# Side-chain replacements in a nanobody against a DUF7668 domain-containing protein

The target was a DUF7668 domain-containing protein from the unclassified Microgenomates group.

Target sequence: MLIALDQTVAEKIESAIRSIENELVNENYEKVVALTKDSRLTAKDVETALKNYSGKVTVAPGRVFDILEAIEISNFNPKAWAIDYDLWIDGKRSDLTLSLTVSFVGDETISSINNLHIL

Starting nanobody, numbered sequentially along the chain: QVQLQESGGGLVQPGGSLRLSCSASGSTSSIDTMGWYRQALGKQRELVANIFSDGIIFYIDSVKGRFTISRDNAKNMVYLQMNSLKPEDTAVYFCNAERLSARRGDPDYEYWGQGTQVTVSS

Folding the sequences together gives this model.
Amino acid sequence: MLIALDQTVAEKIESAIRSIENELVNENYEKVVALTKDSRLTAKDVETALKNYSGKVTVAPGRVFDILEAIEISNFNPKAWAIDYDLWIDGKRSDLTLSLTVSFVGDETISSINNLHIL
Amino acid sequence: QVQLQESGGGLVQPGGSLRLSCSASGSTSSIDTMGWYRQALGKQRELVANIFSDGIIFYIDSVKGRFTISRDNAKNMVYLQMNSLKPEDTAVYFCNAERLSARRGDPDYEYWGQGTQVTVSS
């Protein structure tokens, strides 16, 4: 669980996720991808996934980060975590999941979108 | 196991008010989201409002400004104050609770009350 990590690592992961979520709420898909590096999806891919799902992304409750799992990726340098973050749509948790890799280079948090899909 | 019990439904004239209450009992420690759904005769159940343990609230557009959801986490209670009631608000109102630690499809993902009838006459 995210809360089981070092406090600084957990806060950075949460902050990275919240930044992406806020741009999804505002439908700023180019900025979503711009917040990431080497993401597997383009802004058009993200837009298409959301339009096909229907409804609007809304802010998830803060307690999701108390139960969110971050899985450390074995033998990855720099150290990285895989995260499946369920988006909230029209005020309710959905099965549309944002799959991310988060790593740290010095003080910089690096996020990469692996997928946005129904899990 | 979680049990939800609604109360406060009834018959009211258009423009009137009702206050619904829902109590949660049992294994409530992992319940984070509580809310209200409604189902009018011949229609599908629809979300009305959700409130999270951290105070974030969602309302559907048709009730914004008229309905207020609130929560007492210490008592595991959720309330729906319904003002300026209209005939289209007539429905069975259901309390709902979700367990954030469960995934969709899991047996303990969410719980439902039995419902309370709200009828706005005329």

All structures and binding outcomes described here were predicted by computation rather than measured.

## CDR2 and the flanking loops

The first candidate, F58Y/S101F, underperformed in silico against the starting design, which served as the reference. In the binder, Phe58 of CDR2 had rested on target Asp90 and Gly91, while Ser101 of CDR3 had only grazed target Ile67. The candidate could not be placed reliably on the target, so neither replacement could be singled out.

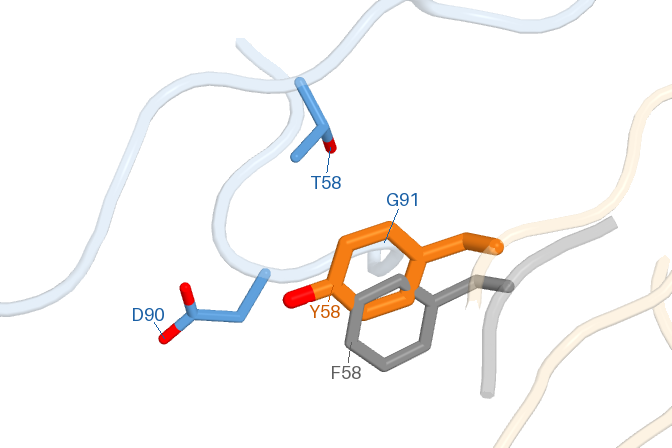
F58Y near target Thr58, Asp90 and Gly91, with the old side chain in gray, the new one in orange and target residues in blue. Only one of the repeated predictions is pictured each time, with dashes for its possible hydrogen bonds; only those that persist from model to model count as bonds in the text.

F52D/R104T was expected to reduce affinity. Binder Phe52 had packed against target Pro61 and Trp88, and binder Arg104 had formed a salt bridge with target Asp86 and a hydrogen bond to the backbone of target Ser94. No dependable binding mode emerged, perhaps because a carboxylate suited the nonpolar patch poorly, or because threonine could not pair with the target's acid as arginine had.

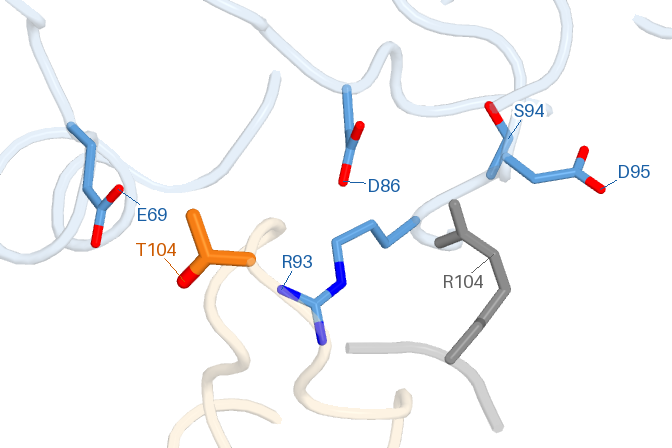
R104T overlaid on the reference pose, near target Asp86, Ser94 and Asp95.

Made alone, N50D underperformed in silico. The binder's Asn50 had been hydrogen-bonded to the backbone of target Gly91, whereas the aspartate candidate had no convincing pose. The residues are nearly the same size, which suggested that the added charge or the loss of the amide's hydrogen-bond donor was responsible.

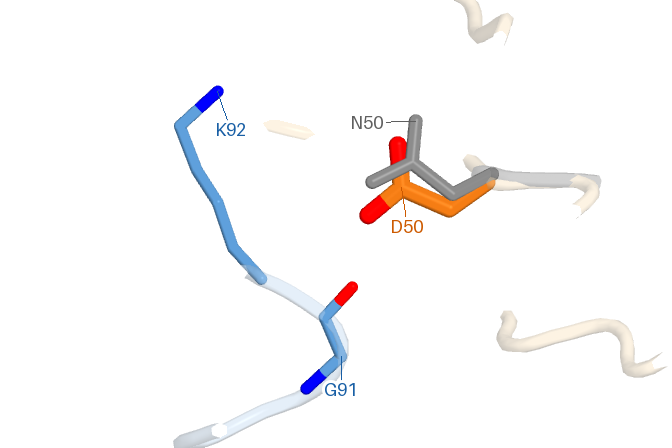
N50D laid onto the reference pose beside target Gly91 and Lys92.

The pair N50D/S53L was also expected to reduce affinity, and its placement was uncertain. Binder Ser53 had made only glancing contact with target Arg63, and a larger, nonpolar leucine there did not rescue the aspartate at position 50.

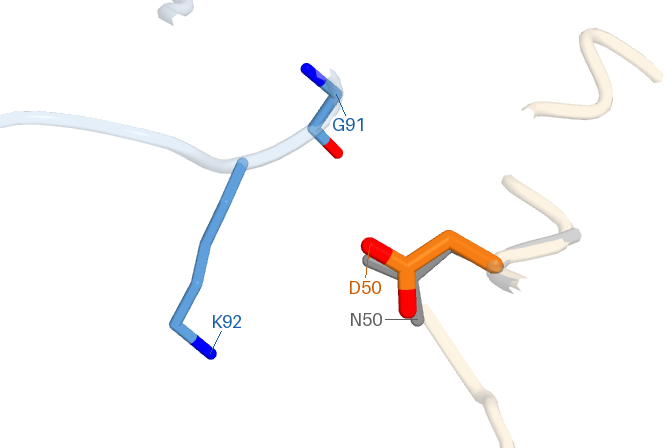
N50D from the paired candidate, superimposed on the reference pose near target Gly91 and Lys92.

With I56Y/S101F, the nanobody underperformed in silico. Its Ile56 and Ser101 had just reached target Pro61 and Ile67, respectively. Aromatic rings may have been too bulky for these peripheral sites, although no reliable complex was available to show this.

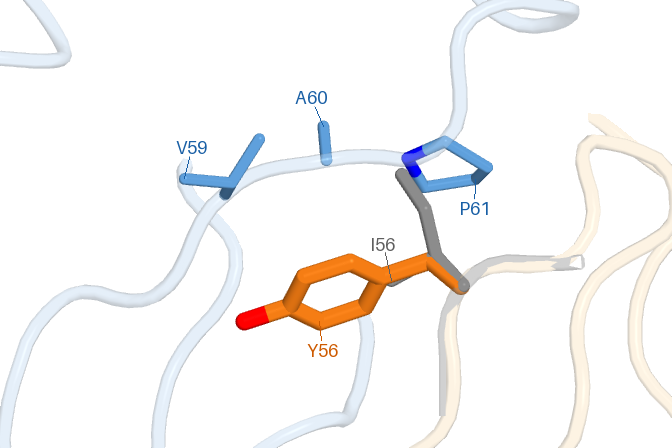
I56Y overlaid on the reference pose, with target Val59, Ala60 and Pro61.

F52I left predicted affinity about the same and was not retained. Binder Ile52 covered target Pro61 and Trp88 as phenylalanine had, suggesting that this patch could be served by nonpolar packing without an aromatic ring.

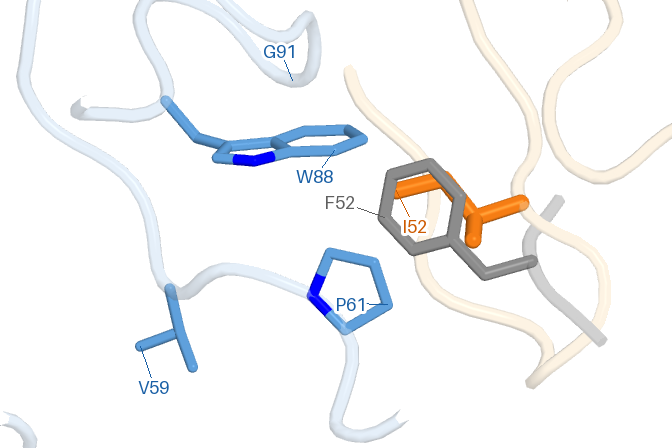
F52I among target Val59, Pro61, Trp88 and Gly91.

The candidate D54T/S101F underperformed in silico and yielded no trustworthy pose. It removed binder Asp54, which had been hydrogen-bonded to the backbone of target Gly62, and again put a ring near target Ile67. Phe101 was common to several unfavorable candidates, but its own effect was never isolated.

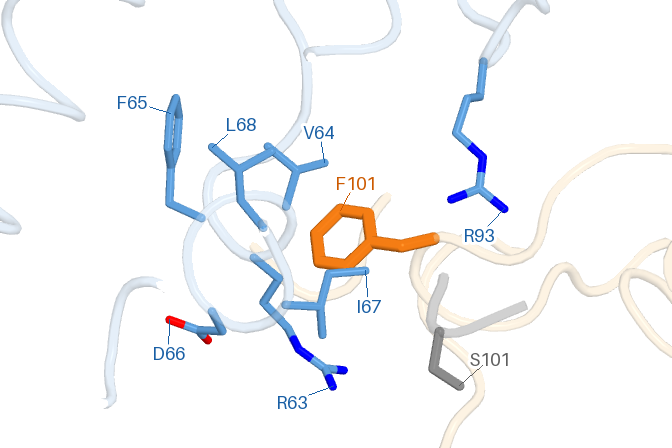
S101F laid onto the reference pose, near target Arg63, Ile67 and Arg93.

I31R/R103K was expected to reduce affinity. Binder Ile31 in CDR1 had brushed target Arg63, while binder Arg103 had no consistent partner. Repulsion between the new arginine and target Arg63 was plausible, but the candidate's position was too uncertain to confirm it.

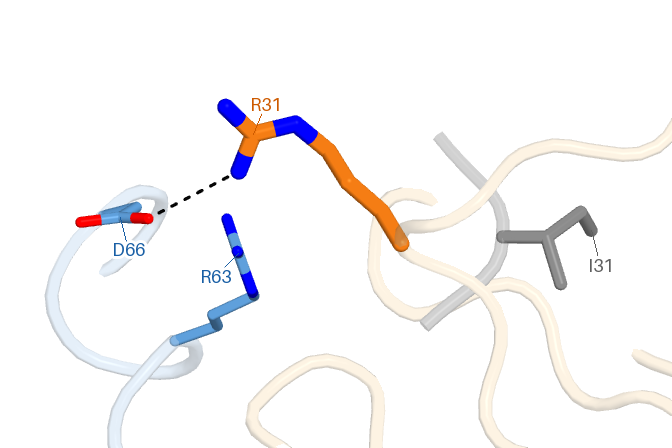
I31R beside target Arg63 and Asp66.

F52H/I56G outperformed the starting design in silico and became the reference. Binder His52 kept the packing on target Pro61 and Trp88 and extended it to Gly91, while binder Gly56 made no lasting contact. In CDR1, Ser29 and Ile31 gained backbone hydrogen bonds to target Arg63, and Asp32 settled against target Pro61. The backbone bond from binder Arg99 to target Arg93 was lost. Smaller CDR2 side chains may have let CDR1 approach more closely, though the credit belonged to the pair.

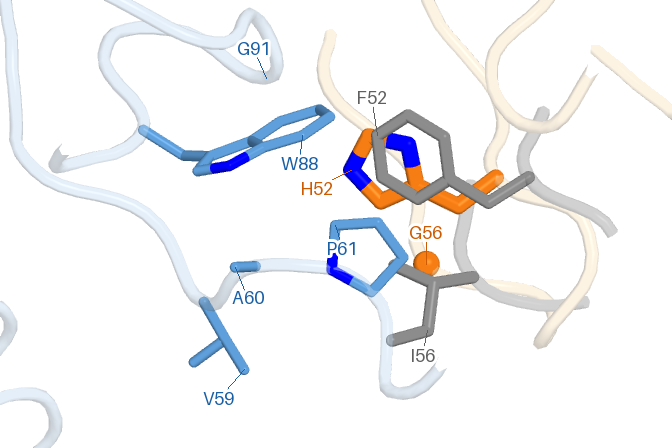
F52H and I56G with target Val59, Ala60, Pro61, Trp88 and Gly91.

## The target loops at Gly91 and Arg63

D32R/N50E was expected to reduce affinity sharply, and no credible complex was obtained. Binder Asp32 had formed a salt bridge with target Arg63, so arginine presumably turned attraction into repulsion. Binder Glu50 also brought an acid to the backbone of target Gly91, where aspartate had already fared poorly.

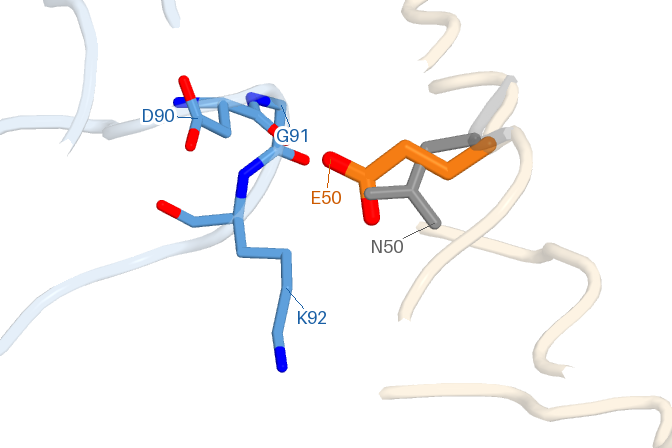
N50E superimposed on the reference pose, near target Asp90, Gly91 and Lys92.

N50Q outperformed the reference in silico by a wide margin and was carried forward. Like asparagine, binder Gln50 packed on target Gly91 and hydrogen-bonded to its backbone, but the pose shifted. Binder Leu47, in the framework, now met target Asp90, and binder His52 gained packing on target Ala60 and a hydrogen bond to the backbone of target Val59. The recently acquired CDR1 contacts disappeared. Glutamine's extra methylene probably preserved the amide interaction while allowing a better fit nearby.

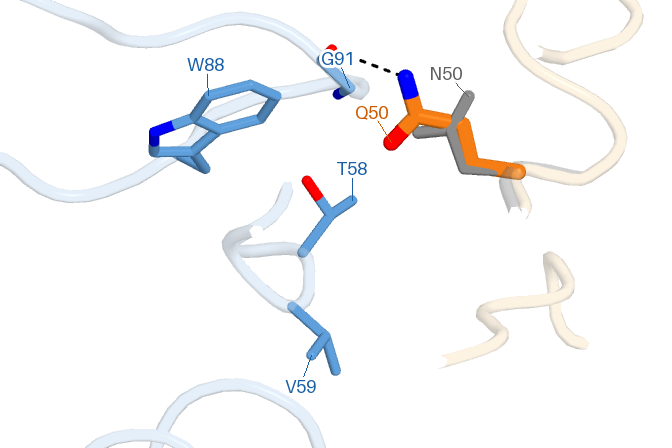
N50Q with the previous binder laid onto the new pose, among target Thr58, Val59, Trp88 and Gly91.

## CDR3 and the target's basic residues

The conservative replacement E110D underperformed in silico. Binder Asp110 kept the salt bridge to target Lys92, which also gained a hydrogen bond from binder Asn96 and packing from binder Glu98. However, binder Leu100 lost its backbone hydrogen bond to target Arg63. These mixed changes did not clearly explain the result.

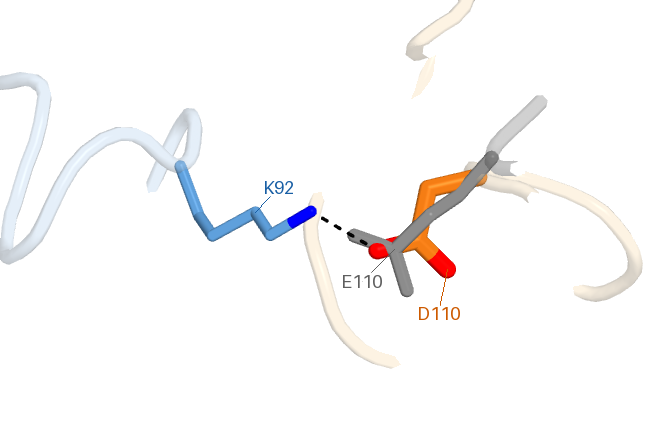
E110D beside target Lys92.

For D32H/R103S, a large reduction in affinity was expected, and the pose was unresolved. Binder Asp32 had been paired with target Arg63, whereas binder Arg103 had only skimmed target Arg93. Loss of the acid seemed the likelier cause, in keeping with D32R/N50E, although position 32 was never changed alone.

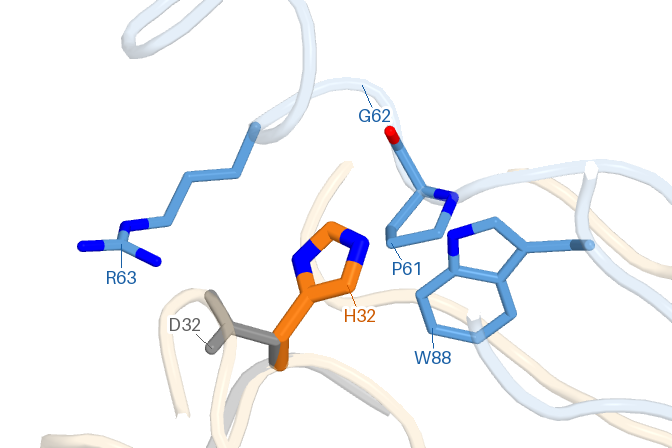
D32H overlaid on the reference pose, with target Pro61, Gly62, Arg63 and Trp88.

A102D/E110D was expected to enhance affinity and became the reference. Binder Ala102 had by then been in only light contact with target Arg63 and Ile67, and aspartate formed a salt bridge with that arginine. Binder Asp110 remained paired with target Lys92. The binder's Asp32 and Thr33 gained packing on target Arg63 and Trp88, respectively, and its Tyr37 bonded to the backbone of target Gly91. Because E110D alone had been unfavorable, the gain pointed to Asp102, probably through charge complementarity.

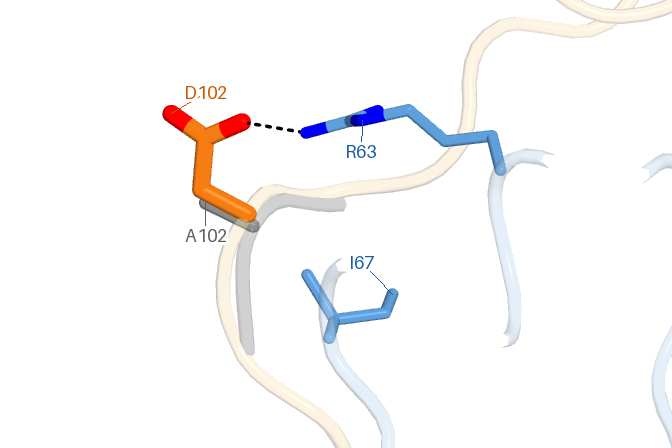
A102D near target Arg63 and Ile67.

L100F underperformed in silico. Binder Leu100 had lain against target Arg63, Val64 and Trp88, with a backbone hydrogen bond to the arginine. Phenylalanine kept these and also reached target Pro61, Ile67 and Arg93, but binder Thr33 lost its hold on target Trp88. The broader contact may therefore have reflected crowding of a site that leucine already filled.

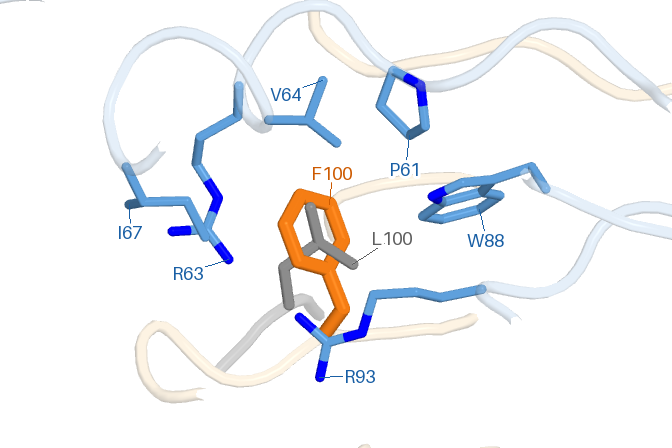
L100F surrounded by target Pro61, Arg63, Val64, Ile67, Trp88 and Arg93.

The combination D54Q/L100W was expected to reduce affinity greatly and gave no reliable arrangement. It removed the binder aspartate that bonded to the backbone of target Gly62 and placed a still larger ring beside target Val64 and Trp88. Crowding would be consistent with L100F, but either replacement could have contributed.

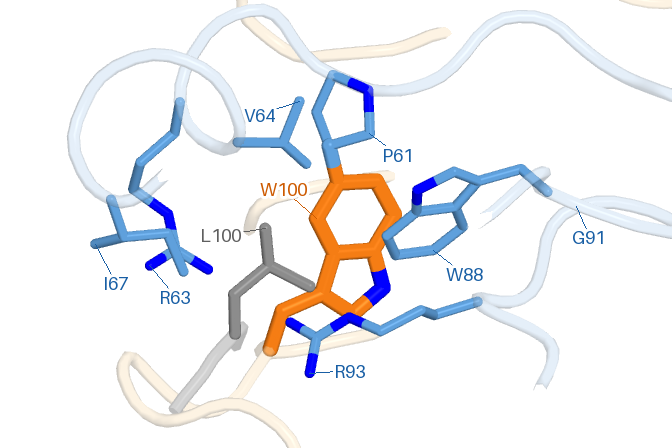
L100W laid onto the reference pose, near target Arg63, Val64, Ile67 and Trp88.

E98D/S101P performed about as well as the reference in silico and was not adopted. Binder Asp98 maintained the salt bridge to target Lys92. Where serine had been marginal, binder Pro101 packed on target Arg93 and made a backbone hydrogen bond to target Arg63. Binder Arg104 added a salt bridge to target Glu69 and a backbone bond to target Arg93. The bridge from binder Asp102 to target Arg63 was lost, however, possibly cancelling these gains.

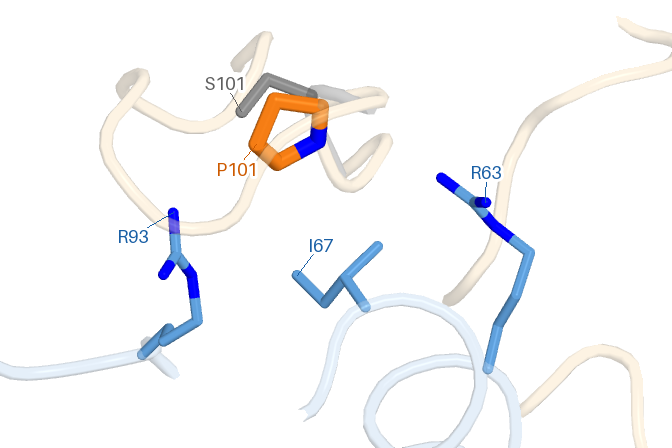
S101P with target Arg63, Ile67 and Arg93.

D102A/D110N was expected to reduce affinity. Binder Ala102 gave up the salt bridge to target Arg63, and binder Asn110 met target Lys92 through a hydrogen bond and packing in place of an ion pair. New contacts elsewhere, including a hydrogen bond from binder Tyr37 to that lysine, apparently did not compensate for the missing charges.

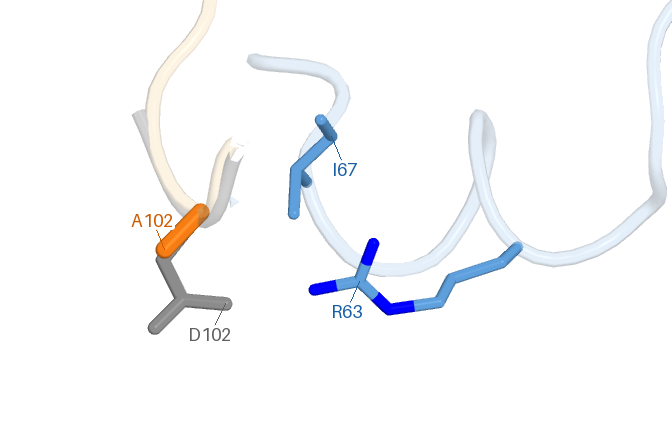
D102A beside target Arg63 and Ile67.

## The interface as a whole

The best design carried N50Q/F52H/I56G/A102D/E110D and far outperformed the starting nanobody in silico, with a confidently predicted interface.

Final sequence: QVQLQESGGGLVQPGGSLRLSCSASGSTSSIDTMGWYRQALGKQRELVAQIHSDGGIFYIDSVKGRFTISRDNAKNMVYLQMNSLKPEDTAVYFCNAERLSDRRGDPDYDYWGQGTQVTVSS

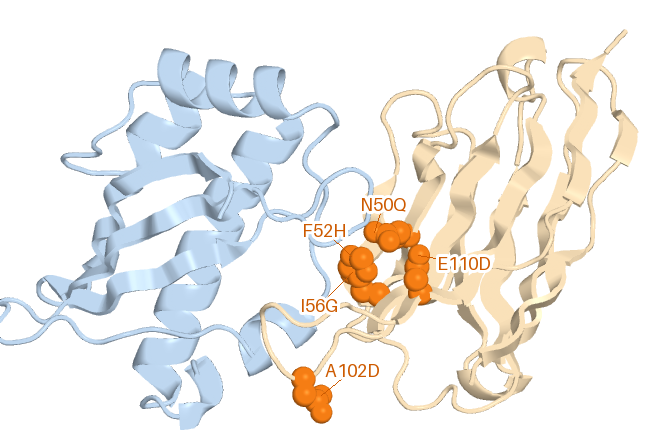
The final complex, with the target in pale blue, the binder in pale orange and side chains that differ from the start as orange spheres.

The predictions favored a binder that met the target's basic residues with acids. Binder Asp32 and Asp102 paired with target Arg63, binder Glu98 and Asp110 with target Lys92, and binder Asp108 with target Arg93. Binder Arg104 supplied the opposite charge for target Asp86. Position 110 appeared to suit an acid, although aspartate showed no advantage of its own over glutamate.

Along the target's loops, the predictions favored hydrogen bonds to exposed backbone and side chains of moderate size. The clearest preference was for a neutral glutamine at binder position 50, facing target Gly91. Binder His52, introduced together with Gly56, combined packing on target Pro61 with a bond to target Val59, while binder Asp54 engaged target Gly62. Leucine at binder position 100 suited the patch around target Val64 and Trp88.

The changes to avoid in the binder were an acid at position 50 and an aromatic ring at 100. On the weaker evidence of paired replacements, the predictions also disfavored phenylalanine at 101 and removal of the aspartates at 32, 54 and 102.